Scientist: The target is Rpo7, a subunit of the DNA-directed RNA polymerase of Sulfolobales: MFKLVRAKGIVRIPPEYFGQSVDEIAIKILRQEYQEKLIKDIGVVLGIVNAKASEEGFIIFGDGATYHEVEFDMLVYTPIIHEVIEGEVSQVDNYGVYVNMGPVDGLVHISQITDDNLKFDSNRGILIGEKSKKSIQKGDRVRAMIISASMSSGRLPRIALTMKQPYLGKIEWINQEIAKASK

The starting nanobody, numbered sequentially along its chain, is: QVQLVESGGGLVQAGGSLRLSCAASRRDSNLYIMAWFRQAPGKEREFVAKILALDGKTTYGDSVKGRFTISRDKGKNTVYLQMDSLKPEDTAVYYCAADRFPDTDTDPDDYEYWGQGTQVTVSS

Predicted complex (target, then binder):
């Protein structure tokens, strides 16, 4: 889920940035601090927008920089349990597949892909069903559901997905099932 | 939602042996890795051993290599730590840990699931 989170903080603007808009410099500094980082209980910061710095800064004795209060908005992605996503397989290994969900990747464990036993073909980089002979590989479009998320500060979120429910899985497989049923 | 329960801790003389077990509450919990950590008073949590769920590959901390063996029951989400040739410096609370993600290694901060710990005391 994407959301806009309003935040308040203090930004140190060193002298090397003097002569530029305080708001523009504040955004740059905030992006360096927060962008692409996980904030516990909030989510992954995708961008900083609408920074408004105080016109009047303050100084700390012995520091040539100015300090400004800043109100700003963070564009955040928060994984929601049971949310259905569509994405592209970014990596295939013997334990499962990674799916690019857009803002982050999620993991589908090999037992959560299909009811069939899957074998990893390391030469081709694919998982193949023993009975069905259906395969999944990098670049495949999939639909999956979030079943858990781990949200530790300072690292990307760790999202577990499943494709073992009705209308989930590789989009190609779903379309084939729909075509068979419409016959 | 995975619960880990350790057992098998206790008091043992130096040179002795002890076997710890850890049971996960759900058989099909999609675990990638199970591991043992330990923490002595006033020290940070130390990696002891890990085992991968899919292929059973094991890795050991340098301080326990050759003396400890991690294993698992293939039919259950149960992992064991056989501790042989115990030394007083092995005295610690031993924690079972588990995770579902393949980027998990020996850093305790990577593990999502933790047991409550079991005390192991090795007397000289």
């Amino acid at each position: 889920m994407f959301k806009l989170v309003r935040a308040k903080g203090i930004v140190r603007i060193p002298p090397e940035y003097f002569g530029q808009s305080v708001d523009e410099i504040a955004i740059k500094i905030l992006r360096q601090e927060y962008q692409e980082k996980l904030i516990k209980d909030i989510g992954v910061v995708l961008g900083i927008v609408n920074a408004k710095a105080s016109e009047e800064g303050f100084i700390i004795f012995g520091d040539g920089a100015t300090y400004h209060e800043v109100e700003f908005d963070m564009l955040v992605y928060t994984p929601i349990i049971h949310e259905v996503i569509e994405g592209e397989v970014s990596q295939v290994d013997n334990y499962g597949v990674y799916v690019n969900m857009g803002p982050v990747d999620g993991l589908v464990h090999i037992s959560q892909i299909t009811d069939d036993n899957l074998k990893f073909d390391s030469n081709r980089g694919i998982l193949i069903g023993e009975k069905s002979k259906k395969s999944i590989q990098k670049g495949d479009r999939v639909r999956a559901m979030i079943i858990s998320a781990s949200m530790s500060s300072g690292r990307l979120p760790r999202i577990a997905l499943t494709m073992k429910q009705p209308y989930l899985g590789k989009i190609e497989w779903i379309n084939q099932e729909i075509a068979k049923a419409s016959k | 939602q995975v619960q880990l329960v350790e057992s098998g801790g206790g008091l043992v003389q130096a040179g002795g042996s002890l076997r710890l077990s850890c049971a996960a509450s759900r058989r099909d919990s999609n675990l990638y890795i199970m591991a043992w950590f330990r923490q002595a008073p006033g020290k940070e949590r130390e990696f002891v051993a890990k085992i991968l769920a899919l292929d059973g590959k094991t890795t050991y901390g340098d301080s326990v290599k050759g003396r400890f063996t991690i294993s698992r029951d293939k039919g259950k989400n149960t992992v064991y730590l056989q501790m042989d040739s115990l030394k007083p410096e092995d005295t610690a609370v031993y924690y079972c840990a588990a995770d579902r993600f393949p980027d998990t290694d020996t850093d305790p901060d990577d593990y999502e699931y933790w047991g409550q710990g079991t005390q192991v005391t090795v007397s000289s």

Colleague: All structures and changes in binding here come from computation, not measurement.

Scientist: What does Asn30→Pro do in the nanobody's CDR1?

Colleague: It underperforms in silico. Asn30 rests against target His109 and hydrogen-bonds to target Ser111, whereas the proline mutant has no reliably placed complex. Proline cannot donate a hydrogen bond and restricts the backbone, and either could unsettle this loop.

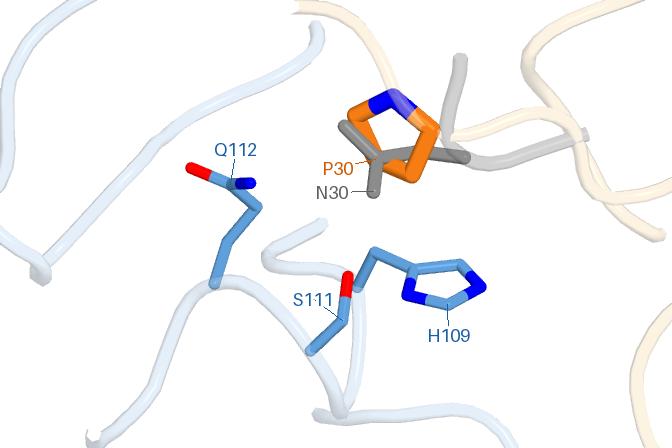
Asn30→Pro beside target His109, Ser111 and Gln112, with the old side chain gray, the new one orange and target residues blue. Throughout, dashed lines are the polar contacts of just the one model drawn; only those that persist from model to model count as bonds in the text.

Scientist: Back on the starting design, what about Leu54→Asp/Arg100→Lys/Asp109→Glu/Glu112→Lys?

Colleague: The predicted effect is negative, and the binding mode becomes uncertain. Leu54 in CDR2 originally lies against target Asn94 and Tyr95, while Arg100 in CDR3 hydrogen-bonds to target Ser148. The other two make little or no contact. A carboxylate may be a poor replacement for leucine beside an aromatic ring, but no mutation is isolated.

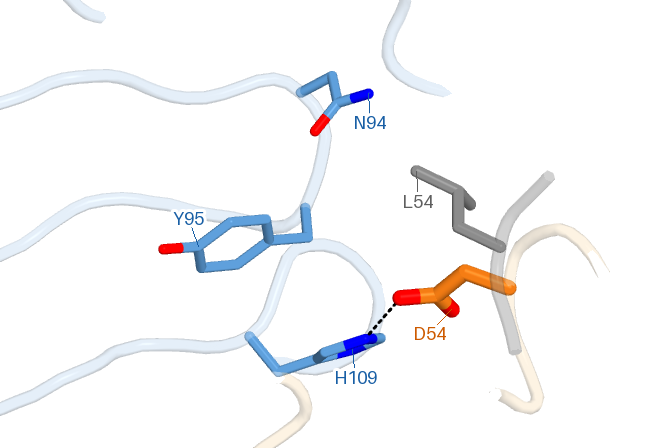
Leu54→Asp with target Asn94, Tyr95 and His109.

Scientist: And Asp109→Glu alone?

Colleague: It is predicted to be neutral and is not kept. Either acid at this CDR3 position only grazes target Arg155, so the extra methylene seems to add nothing.

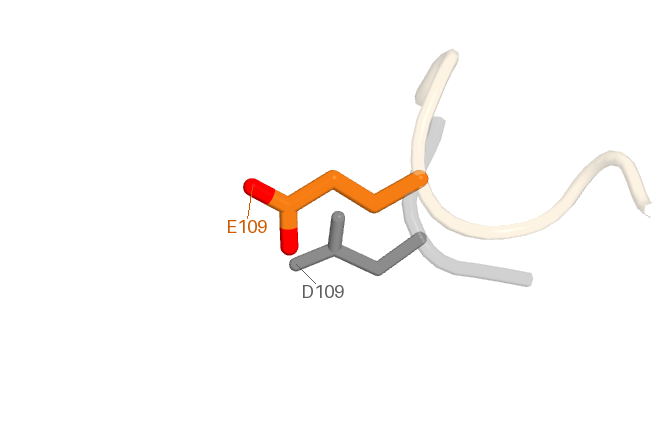
Asp109→Glu, with no target residue near enough to be drawn.

Scientist: How does Arg100→Ile fare?

Colleague: The calculation shows no real preference, so arginine stays. The hydrogen bond to target Ser148 gives way to faint contacts with target Leu107, Ser148 and Ala160. Nanobody Asn30 also leaves target His109 and gains a hydrogen bond to target Gln112. Arginine appears dispensable here.

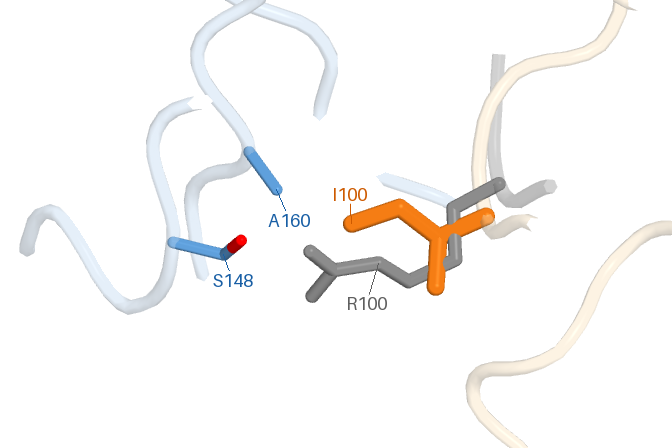
Arg100→Ile near target Ser148 and Ala160.

Scientist: What about Asp28→Thr/Leu54→Gly/Arg100→Ile/Thr106→Asn?

Colleague: That mutant is expected to reduce affinity, and it finds no dependable position on the target. Nanobody Asp28 and Thr106 have no stable contacts to lose, and Ile100 alone is neutral. That casts suspicion on glycine, which removes the side chain lying against target Asn94 and Tyr95, though the combination could be responsible.

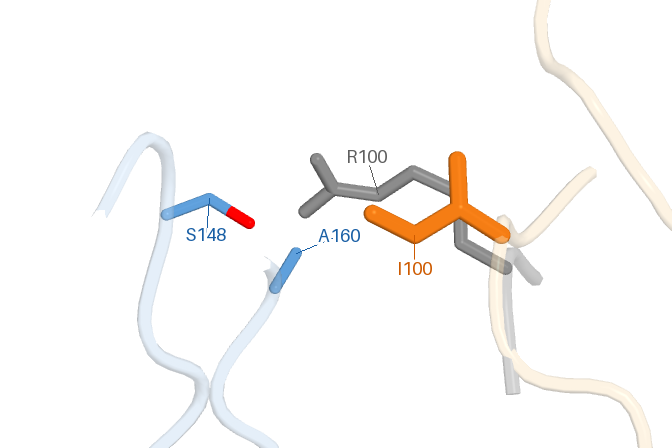
Arg100→Ile, one of this mutant's changes, with target Ser148 and Ala160.

Scientist: And Leu31→Ser/Tyr32→Val/Leu54→Met/Thr104→Ile?

Colleague: It is disfavored by the calculation, again without a trustworthy complex. In the starting design, Tyr32 and Leu54 both contact target Tyr95, Leu31 brushes target His109, and Thr104 hydrogen-bonds to target Arg158. Valine lacks tyrosine's reach and isoleucine lacks threonine's hydroxyl, so several contacts may suffer together.

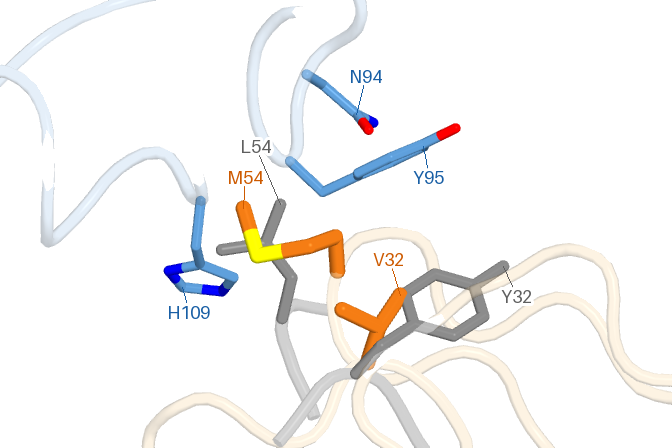
Leu54→Met and Tyr32→Val around target Asn94, Tyr95 and His109.

Scientist: What happens with Asn30→Ser/Ala53→Leu/Asp109→Glu/Glu112→Gln?

Colleague: It outperforms the starting design in silico and becomes the best design so far. Ser30 stays against target His109 but lacks asparagine's hydrogen bond to target Ser111. Position 53 in CDR2 has no steady contact either way. Nanobody Glu109 now skims target Ser152 instead of Arg155, and nanobody Gln112 comes lightly against target Ser148, Ala149 and Ser150. A neutral amide may suit that uncharged stretch, but these modest contacts do not clearly explain the gain.

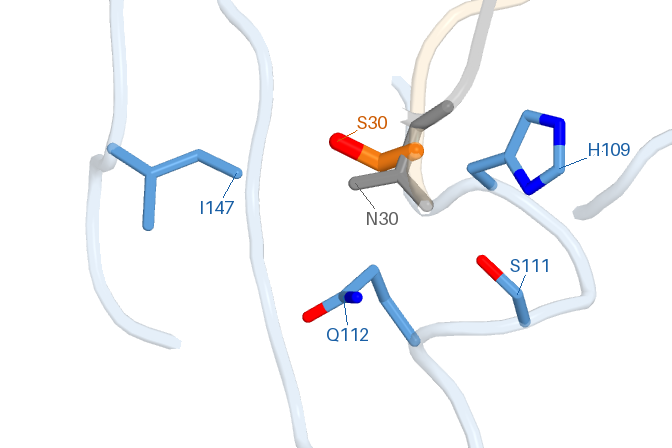
Asn30→Ser among target His109, Ser111, Gln112 and Ile147.

Scientist: With those four carried forward, what does Asp99→Ser do?

Colleague: It is expected to enhance affinity, so it joins the best design so far. This CDR3 residue gives up a salt bridge to target Arg158, which serine hardly reaches. Meanwhile nanobody Tyr32 gains a hydrogen bond to the backbone of target Tyr95 and settles against target Leu107 and His109. Leu54 loses contact with target Asn94, and Phe101 with target Leu107. Perhaps the small, neutral residue lets the loops reseat, and that outweighs the salt bridge.

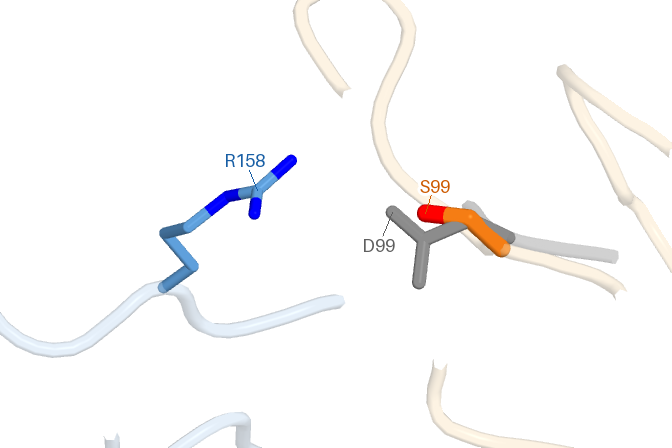
Asp99→Ser beside target Arg158.

Scientist: On that background, how about Leu31→Met/Arg100→Lys/Asp103→Asn/Glu109→Tyr?

Colleague: The mutant is predicted to be deleterious. Asn103 makes only a hydrogen bond to target Arg158 where aspartate forms a salt bridge. Tyr109 loses the backbone hydrogen bond that nanobody Glu109 now makes to target Ser152. Lys100 keeps arginine's contact with target Ala160 and adds Ser148, while Met31, like leucine, just brushes target His109. The weakened polar contacts are plausible causes, though neither is isolated.

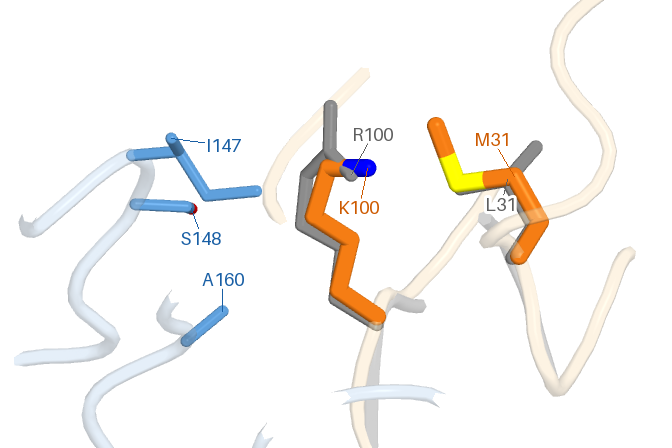
Arg100→Lys and Leu31→Met with target Ile147, Ser148 and Ala160.

Scientist: What about Leu31→Ser/Tyr32→Leu/Phe101→Ile/Gln112→Ala?

Colleague: It underperforms badly in silico, leaving no credible binding geometry. Both replaced aromatics are well engaged in the best design so far: Tyr32 with target Tyr95, Leu107 and His109, and Phe101 with target Arg158, Ile159 and Ala160. Branched aliphatic side chains probably cannot reproduce those flat surfaces. Alanine also trims away the nanobody glutamine that rests on target Ser150.

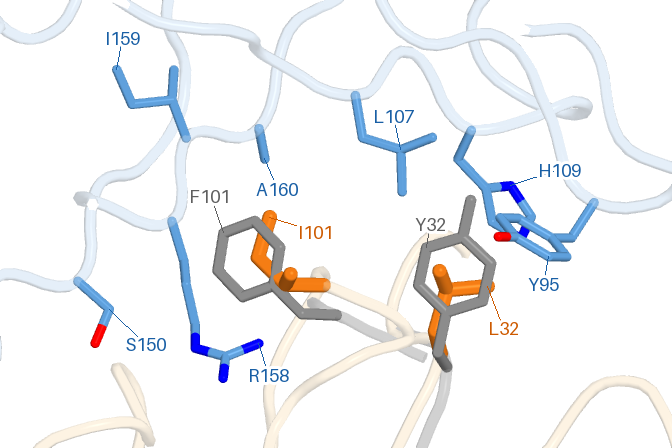
Tyr32→Leu and Phe101→Ile amid target Tyr95, Leu107, His109, Arg158, Ile159 and Ala160.

Scientist: And Ser30→Ile/Arg100→Lys/Thr104→Gln/Asp110→Tyr?

Colleague: The predicted effect is strongly negative, and the complex cannot be placed with confidence. Tyrosine removes the charge behind nanobody Asp110's salt bridge to target Arg155. Isoleucine may crowd the spot where Ser30 meets target His109 and Gln112. Thr104's hydrogen bond to target Arg158 and Arg100's contact with target Ala160 are also at stake, so the cause remains open.

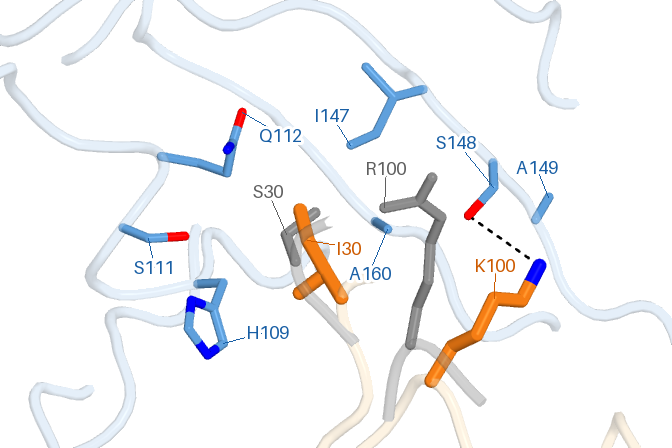
Ser30→Ile and Arg100→Lys near target His109, Ser111, Gln112, Ser148 and Ala160.

Scientist: How does Ser30→Asn/Leu53→Ala/Arg100→Ile/Glu109→Asp compare?

Colleague: The calculation disfavors it heavily. Three mutations restore starting residues. Asn30 touches target His109 but no longer target Gln112, nanobody Asp109 lacks the backbone hydrogen bond to target Ser152, and Leu54 slips off target Tyr95. Ile100 still meets target Ala160, and position 53 stays out of contact. Both Arg100→Ile and the exchange of acids are neutral in the starting design, so either the reversions at 30 and 53 matter or the background changes their effects.

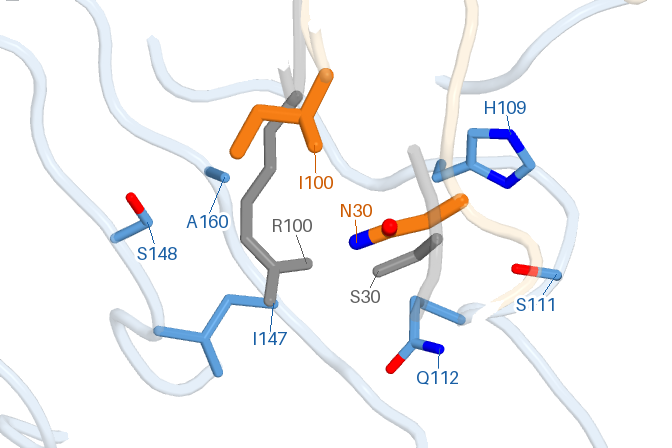
Ser30→Asn and Arg100→Ile near target His109, Gln112, Ser148 and Ala160.

Scientist: What does Tyr32→Arg do by itself?

Colleague: A large drop in affinity is predicted, with no well-defined complex. Tyrosine hydrogen-bonds to the backbone of target Tyr95 and fits against target Tyr95, Leu107 and His109. Arginine can donate hydrogen bonds too, but its flexible, charged side chain probably suits this partly hydrophobic patch poorly. Here the loss traces to position 32 alone.

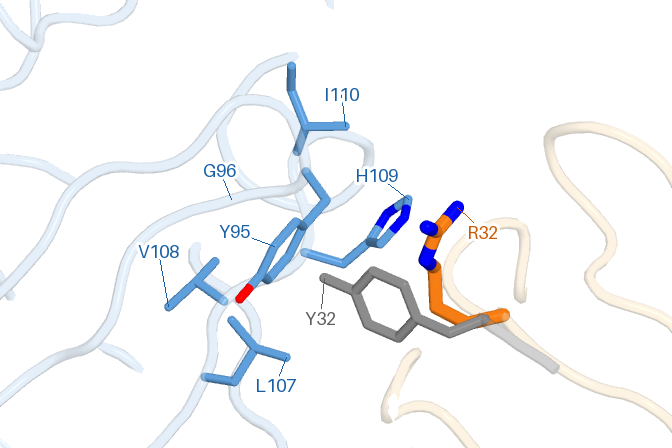
Tyr32→Arg with target Tyr95, Gly96, Leu107, Val108, His109 and Ile110.

Scientist: And Tyr32→His/Arg100→Asp/Phe101→Met/Asp110→Val?

Colleague: That is predicted to be highly deleterious. His32 keeps tyrosine's packing partners but loses the hydrogen bond to the backbone of target Tyr95. Met101 contacts target Leu107 and Arg158 while giving up Ile159 and Ala160. Val110 cannot form the salt bridge to target Arg155, and Ser30 loses target Gln112. Asp100 keeps target Ala160 and adds a hydrogen bond to target Ser148, apparently too little to compensate.

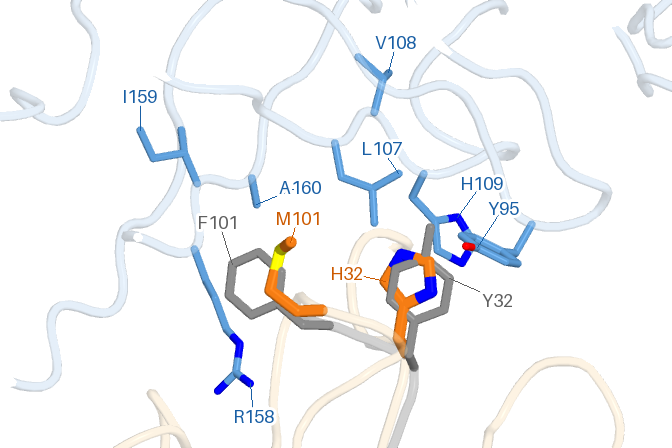
Tyr32→His and Phe101→Met among target Tyr95, Leu107, His109, Arg158, Ile159 and Ala160.

Scientist: What about Phe101→Trp?

Colleague: It underperforms the best design so far in silico. Tryptophan retains target Arg158, Ile159 and Ala160 and even adds Leu107. However, nanobody Arg100 loses target Ala160, and Thr104 loses its hydrogen bond to target Arg158. The larger ring may displace its neighbors in CDR3.

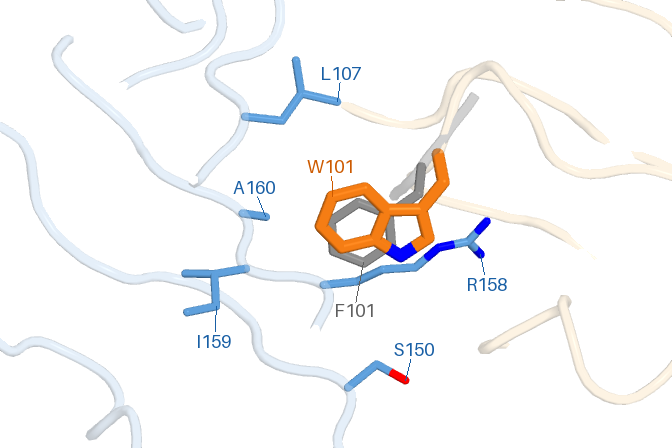
Phe101→Trp against target Leu107, Ser150, Arg158, Ile159 and Ala160.

Scientist: And Arg100→Asn?

Colleague: The calculation favors it, and it enters the best design so far. Asparagine keeps the contact with target Ala160 and adds a hydrogen bond to target Ser148. Nanobody Asp110 gains a hydrogen bond to target Ser152 and closer packing with target Arg155, although Thr104's hydrogen bond to target Arg158 goes. A compact, neutral amide seems well matched to these small target side chains.

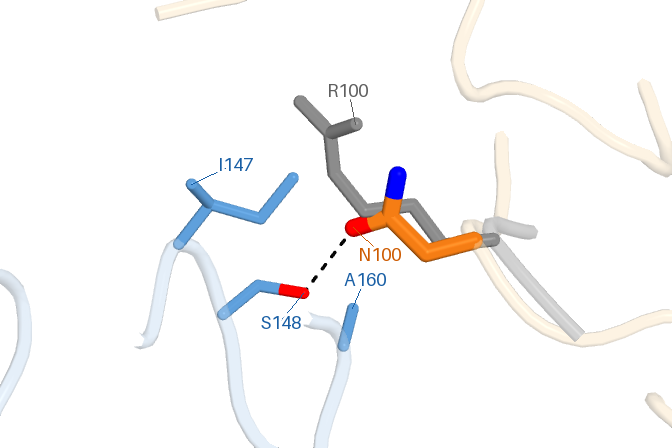
Arg100→Asn beside target Ile147, Ser148 and Ala160.

Scientist: With Asn100 in place, what does Ser29→Leu/Ser30→Glu/Thr104→Asn/Gln112→Arg do?

Colleague: It is expected to reduce affinity sharply. Ser29 hydrogen-bonds to target His109 and Ser111, whereas leucine instead lies against target Ile147. Nanobody Tyr32 loses its hydrogen bond to target Tyr95, Asn100 loses target Ala160, and position 104 drifts out of contact. New hydrogen bonds do form, including Glu30 to target Ser111 and Arg112 to the backbone of target Ala149. They seem not to offset the disturbance of CDR1, though no mutation is isolated.

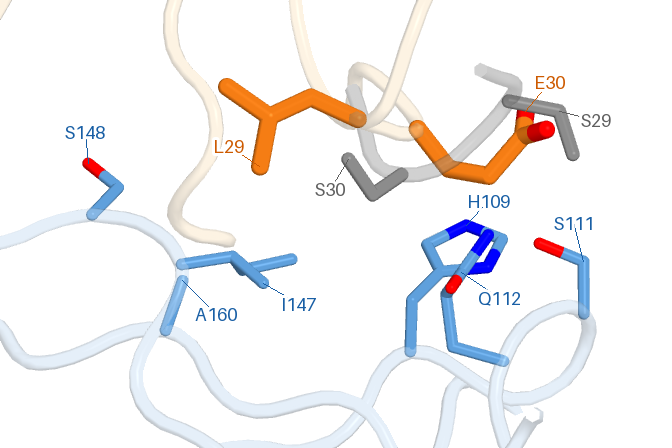
Ser30→Glu and Ser29→Leu near target His109, Ser111, Gln112 and Ile147.

Scientist: Which design comes out best overall?

Colleague: The one carrying Asn30→Ser/Ala53→Leu/Asp99→Ser/Arg100→Asn/Asp109→Glu/Glu112→Gln. It far outperforms the start in silico and has a confidently modelled interface. Its sequence is: QVQLVESGGGLVQAGGSLRLSCAASRRDSSLYIMAWFRQAPGKEREFVAKILLLDGKTTYGDSVKGRFTISRDKGKNTVYLQMDSLKPEDTAVYYCAASNFPDTDTDPEDYQYWGQGTQVTVSS

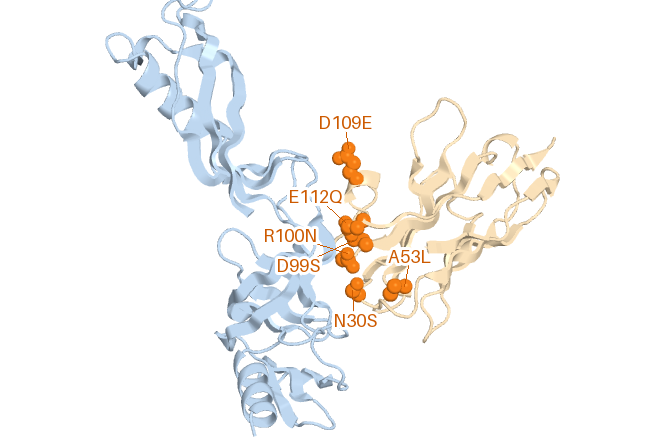
The whole final complex, with the target pale blue, the nanobody pale orange and side chains that differ from the start as orange spheres.

Scientist: So what does this target want from a binder?

Colleague: The predictions favor two well-fitted aromatics: tyrosine at nanobody position 32, against target Tyr95, Leu107 and His109, and phenylalanine at 101, against target Ser150, Arg158, Ile159 and Ala160. Leu54 and Pro102 add nonpolar contact with target Tyr95.

Around these, they favor small, neutral polar residues: serines at 29 and 30 by target His109, Ser111 and Gln112, serine at 99, and asparagine at 100 for target Ser148. Nanobody Asp103 and Asp110 supply the acids for target Arg158 and Arg155. Support for Ser29, Ser30, Leu54 and these acids comes from contacts and combined mutants, so it is less direct.

The clearest things to avoid are proline at 30, arginine at 32 and tryptophan at 101. Nor is every salt bridge worth keeping, since the calculation prefers serine at 99 to an aspartate paired with target Arg158.